Designing a minibinder against the toxin RelE

The target is RelE, the toxin of a bacterial addiction module (a toxin-antitoxin pair), from Pseudomonadota. The site is an arginine-rich surface made of strands, neighboring loops and part of a helix.

Target sequence: MPEKKPLEWSPRAQRNIESIRDYIAVDNPVAAQSVLGEIRRVAESLRNFPMMGHAGERVGTRELVLSKYPYTLIYRLTPKKIGIVAVTHQSRKYLS

Starting binder, 87 residues: MSKLEREIKRLVSFIKDQIEDGVDFINPKIFKRYIKEHPKLWKDTRNLMKEAKKGDISEKQLKKLKKAKKRLVKFFQEVYKDHDANE

Structure prediction before any mutation:
């Protein structure tokens, strides 16, 4: 049985989810918690299915688009671990 | 914001994020070795990011950023291949 890889959140990814939380919570604190919960749940699923995402735009990364909310998990898959690099909103990925 | 300005900001963000990814996840000994082997690339990149900070919105600037992106993509492809093989 393959052993699950540890999942780690970078300081950048932690700041990303805090910003998402704060942004949503201005108008809807309950929705903010739901979005964060789904982000964490989907990230955890990568431990079971590390190849679920697709090759990312940046070299060395993979991307997993959340189905329920317009966010993308950017992560790095190495032989030893899964590192969440960033969490971005689809409309803010390349903001003008 | 113009299409040109939007594309420039996108390329600047890509370059910054790609470098930050490298700092976060590449073994420092490997990264330093590759940086030392590509001194012109890194001098050019530093200078270009400095220019972009001044807010130059021109086709010339866009062209430079596209070129820099291509060079950095090739650089990081080689670094990650070596890094992942030696982990």
């Amino acid at each position: 049985m393959p052993e699950k890889k540890p999942l780690e959140w970078s300081p950048r990814a932690q700041r990303n989810i805090e910003s998402i939380r704060d942004y949503i919570a201005v108008d809807n604190p309950v929705a903010a918690q739901s979005v964060l919960g789904e982000i964490r749940r989907v990230a955890e699923s990568l431990r079971n299915f590390p190849m679920m995402g697709h090759a990312g735009e940046r070299v060395g990364t993979r991307e997993l688009v959340l189905s329920k909310y317009p966010y993308t998990l950017i992560y790095r898959l190495t032989p030893k671990k899964i590192g969440i690099v960033a969490v971005t909103h689809q409309s803010r990925k390349y903001l003008s | 914001m113009s299409k040109l300005e939007r594309e420039i900001k996108r390329l600047v963000s890509f370059i910054k994020d790609q470098i930050e990814d490298g700092v976060d996840f590449i073994n420092p000994k490997i990264f330093k070795r590759y940086i030392k082997e590509h001194p012109k690339l890194w001098k050019d990149t530093r200078n270009l990011m400095k220019e972009a900070k001044k807010g130059d919105i021109s086709e010339k600037q866009l062209k430079k950023l596209k070129k820099a992106k291509k060079r950095l993509v090739k650089f990081f492809q080689e670094v990650y291949k070596d890094h992942d093989a030696n982990e």

At the start, binder helix 1 faces target R12, R58 and V85, while helix 4 lies against target V59 and R76. All structures and outcomes here are computed predictions, untested by experiment. Every mutation is in the binder, and each mutant is built from and compared with the working design, the best so far.

1. What does D82->E + H83->N do? In helix 4, D82 has no lasting target contact and H83 only grazes target R76. Result: The pair is predicted to improve binding and joins the working design. Neither new residue holds a contact, but binder D84 and E87 now rest against target T78, and E87 hydrogen-bonds to it. The benefit may be indirect, through better seating of the binder's C-terminal end.

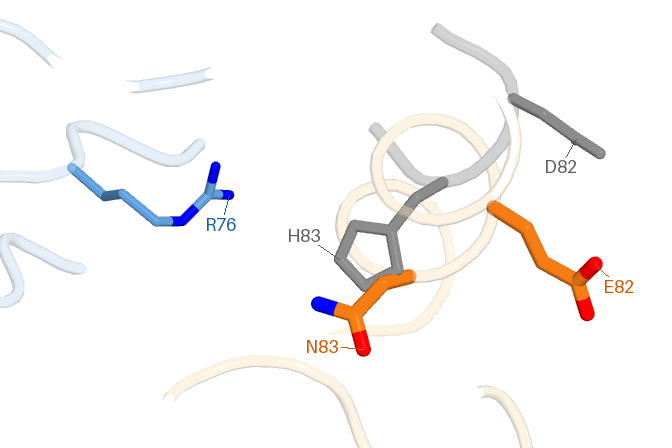
D82->E + H83->N near target R76, with old side chains gray, new ones orange and target residues blue. The close-ups each come from a single predicted structure, whose polar contacts are dashed; a bond that most other predictions lack is treated as absent in the text.

2. How does F25->H + D84->S fare? F25, in helix 1, lies against target S10, R76, G83 and V85; D84, in helix 4, forms a salt bridge with target R76 and touches T78. Result: The mutant underperforms badly in silico and cannot be placed reliably on RelE. A more polar ring and a missing charge could each loosen the grip around target R76.

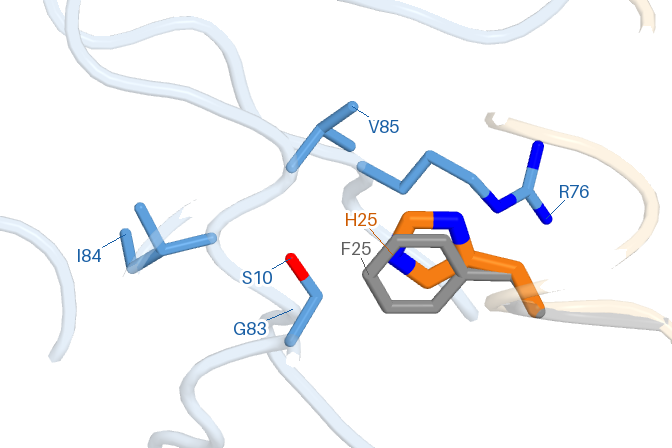
F25->H laid onto the working design's pose, with target S10, R76, G83 and V85.

3. What follows from K9->Y + F25->L? K9, in helix 1, has no regular partner, while F25 covers the patch around target V85. Result: Predicted affinity decreases. Y9 finds no partner either, and L25 keeps target R76 and V85 but loses S10 and G83. Leucine is hydrophobic, but probably covers this patch less fully than a flat ring.

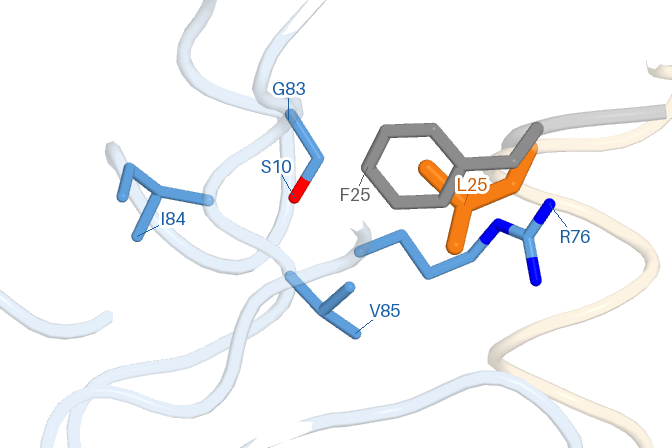
F25->L with target S10, R76, G83 and V85.

4. What happens when two acids change length, in D24->E + E87->D? D24 pairs with target R12; the terminal E87 touches and hydrogen-bonds to target T78 and K80. Result: The modelled interaction gets weaker. E24 keeps the salt bridge and adds a hydrogen bond to target S10. D87 retains the hydrogen bonds, but neither it nor binder D84 still nestles against target T78. That looser fit may be the cost, though E24 could contribute.

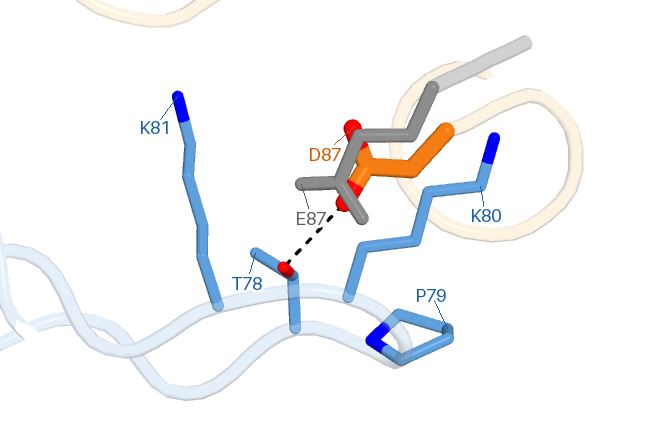
E87->D beside target T78, P79, K80 and K81.

5. What is the effect of K9->W + F25->E? K9 is free of steady contacts, whereas the F25 ring meets target S10, R76, G83 and V85. Result: These mutations are expected to hurt. W9 brushes target R92 and L95. E25 keeps target V85 and forms a salt bridge with R76, to which binder Y80 gains a hydrogen bond. However, binder D84 loses its bridge to that arginine, and E87 fits less closely against target T78. The new acid may merely displace an existing partner while giving up the ring's coverage.

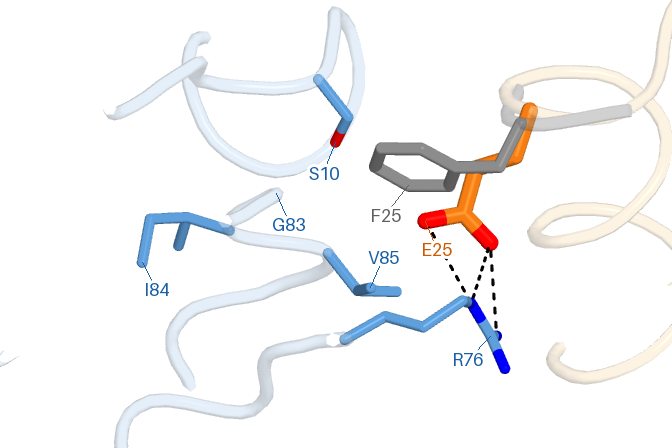
F25->E with target S10, R76, G83 and V85.

6. What comes of D17->V + E20->K? In helix 1, D17 forms a salt bridge with target R58, and E20 with target R12 and R15. Result: Predicted affinity decreases sharply, and no dependable bound arrangement emerges. Valine cannot pair with arginine, and lysine brings positive charge toward a positive surface, so lost charge complementarity is the likely cause.

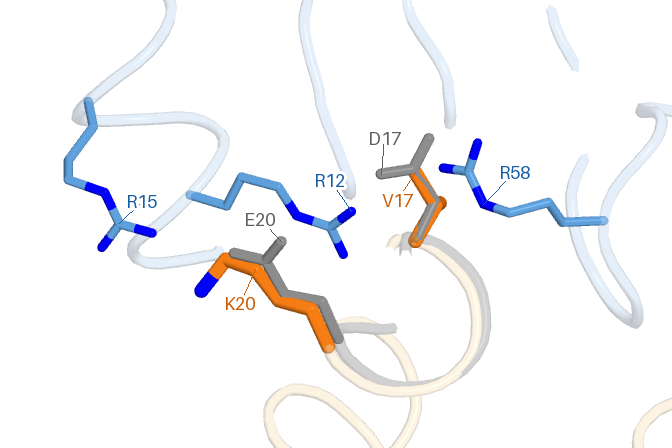
D17->V + E20->K laid onto the working design's pose, with target R12, R15 and R58.

7. How does D21->S + D84->G compare? D21 bridges target R12 and R58, while D84 pairs with target R76. Result: The pair is predicted to impair binding severely, leaving the binder's position uncertain. Removing an acid from each contacting helix probably weakens both, and glycine may also fray helix 4.

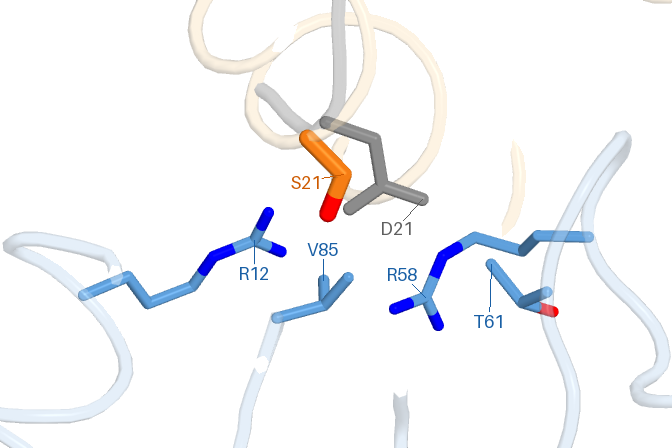
D21->S laid onto the working design's pose, with target R12, R58, T61 and V85.

8. What about D17->Y + D24->K? These aspartates pair with target R58 and R12, respectively. Result: The modelled interaction gets far weaker, with no trustworthy placement of the binder. Tyrosine removes a charge and adds bulk, while lysine may repel target R12; their separate effects are unknown.

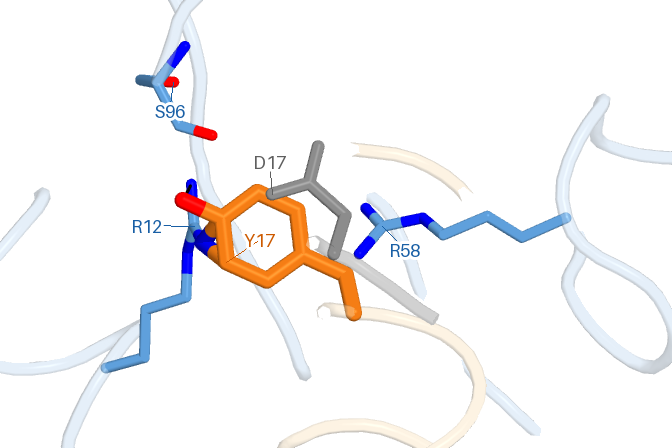
D17->Y with target R12, R58 and S96.

9. Where does F14->R + D21->A lead? F14, in helix 1, rests against target E57 and R58, and D21 links target R12 and R58. Result: In silico, the mutant underperforms by a wide margin, and its docking is unresolved. Plausibly, target R58 is left without one of its acidic partners just as a like charge arrives beside it.

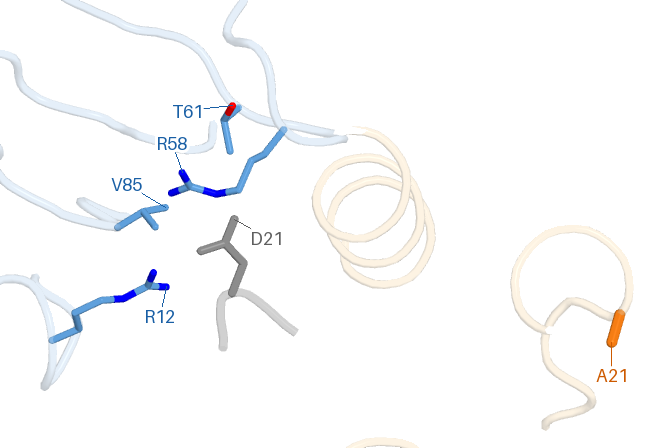
D21->A laid onto the working design's pose, with target R12, R58, T61 and V85.

10. What do the aromatic rings of Q18->F + D21->W do? Q18 touches target R58 and V59 and hydrogen-bonds to the V59 backbone; D21 pairs with target R12 and R58. Result: They are expected to hurt greatly. No convincing complex forms in the prediction. The rings may crowd the interface while failing to replace the polar interactions.

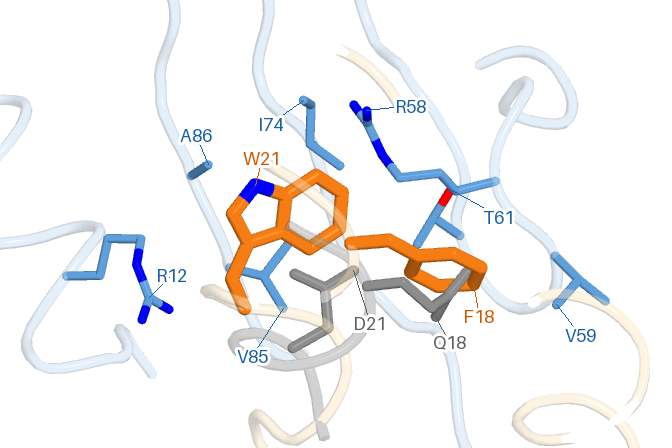
Q18->F + D21->W with target R12, R58, V59, T61 and V85.

11. How does K9->I + F25->Y perform? K9 lacks a stable contact, and F25 sits against target S10, R76, G83 and V85. Result: This mutant is predicted to impair binding. I9 remains unengaged, while Y25 keeps the ring's contacts and adds a hydrogen bond to the backbone of target I84. The contacts do not explain the decline. Burying a hydroxyl may carry a cost, or losing K9 may matter, as it also could in mutants 3 and 5.

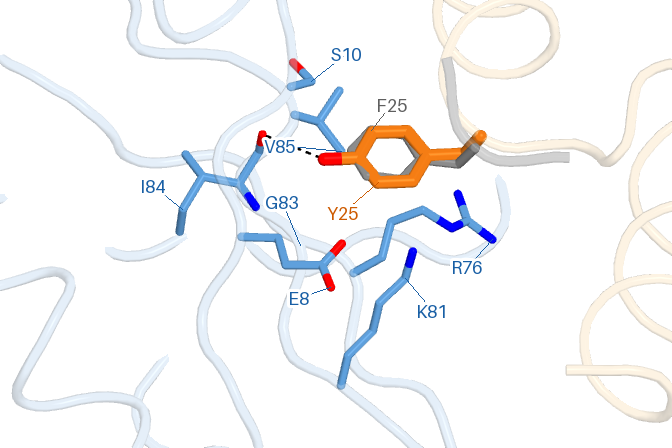
F25->Y with target S10, R76, G83, I84 and V85.

12. What if acid and amide trade places, in D17->N + Q18->E? D17 pairs with target R58, and Q18 hydrogen-bonds to the backbone of target V59. Result: There is a large decrease in predicted affinity. N17 touches target R58 without a salt bridge and hydrogen-bonds to R12; E18 only skims target R58 and V59. Binder F14 and D21 also lose close packing with target E57 and R58, respectively. Net charge is unchanged, suggesting that the placement of charges and hydrogen-bonding groups matters.

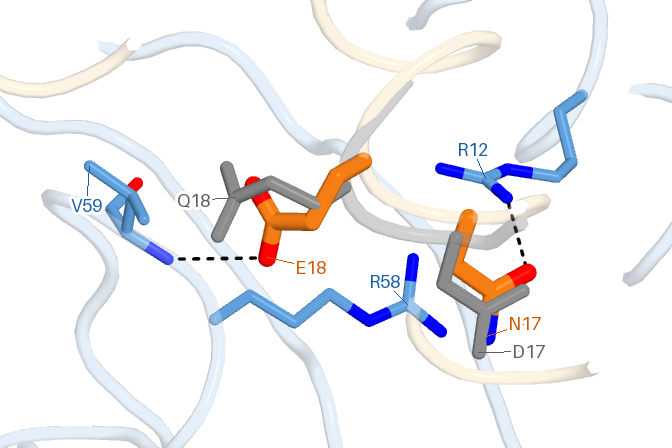
D17->N + Q18->E with target R12, R58 and V59.

13. What does R6->L + K69->M change? R6, in helix 1, has only glancing contact with target L95, as does K69, in helix 4, with target E57. Result: The modelled interaction gets much weaker, and the binder has no well-defined position. Such light contacts do not account for this; an effect on the binder's own fold is one possibility.

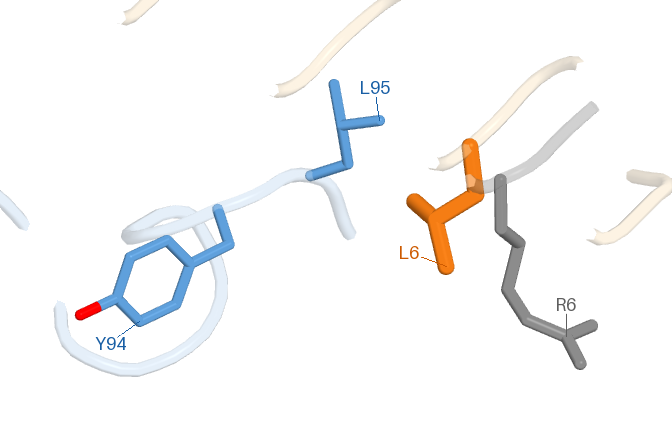
R6->L laid onto the working design's pose, with target Y94 and L95.

14. How does E20->S + E87->D turn out? E20 forms salt bridges with target R12 and R15, and E87 lies against target T78 and K80. Result: The combination underperforms in silico. S20 offers just a hydrogen bond to target R12, and D87 again keeps its hydrogen bonds but loses the snug fit against target T78. Shorter reach at either position, or the lost charge, could be responsible.

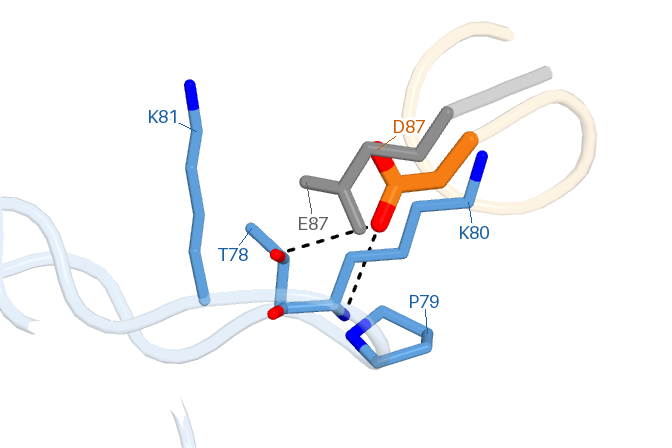
E87->D with target T78, P79, K80 and K81.

15. What happens with R10->L + F14->Y? In helix 1, R10 grazes target L95, and F14 leans on target E57 and R58. Result: Predicted affinity increases, and both mutations enter the working design. L10 lightly touches target K93, while Y14 keeps target R58 but loses E57. These contacts give no clear reason for the gain, and neither mutation can be credited alone.

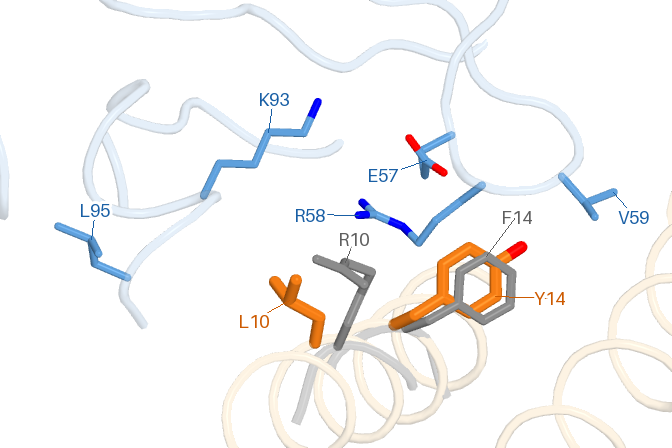
R10->L + F14->Y with target E57, R58, K93 and L95.

16. What does K40->D + V73->I bring? K40, in helix 3, has no persistent target contact; V73, in helix 4, touches target V59. Result: Predicted affinity is essentially unchanged, so the working design stays as it is. D40 makes no steady contact and I73 still meets target V59, suggesting that an extra methyl group fits but adds little.

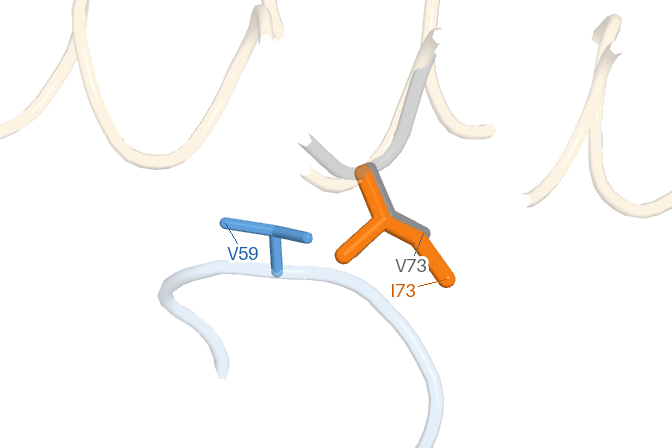
V73->I beside target V59.

The best design carries R10->L + F14->Y + D82->E + H83->N, from mutants 1 and 15. It far outperforms the starting binder in silico, and its interface is predicted with confidence.

Final sequence: MSKLEREIKLLVSYIKDQIEDGVDFINPKIFKRYIKEHPKLWKDTRNLMKEAKKGDISEKQLKKLKKAKKRLVKFFQEVYKENDANE

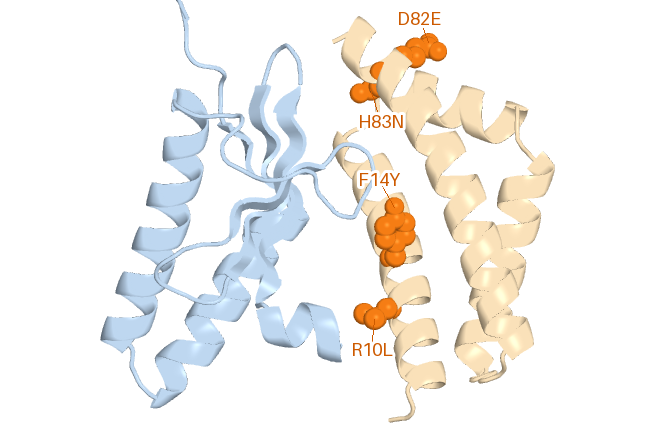
The final complex, with the target pale blue, the binder pale orange and side chains that differ from the start as orange spheres.

Against this target, the predictions favor well-placed acids facing its arginines: binder D17 for target R58, E20 for R12 and R15, D21 for R12 and R58, D24 for R12, and D84 for R76. They also favor a neutral amide at binder position 18, hydrogen-bonded to the backbone of target V59, and a glutamate at 87, long enough to lie against target T78 and K80.

Ring and nonpolar contacts complete the modelled interface. Binder F25 covers the patch around target V85, Y14 lies against target R58, and binder V73, F76, Q77 and Y80 surround target V59. Designs with phenylalanine at 25 are favored over those tried with histidine, leucine, glutamate or tyrosine, while position 73 accepts valine or isoleucine.

The predictions argue against removing the interface acids, adding positive charge opposite the target's arginines, putting bulky rings at binder positions 17, 18 and 21, or assuming that lightly engaged residues such as binder R6 and K69 are free to change. Because mutations come in pairs here, each single-position preference is an inference. Both predicted gains come from changes around the edge of the interface that leave its salt bridges intact.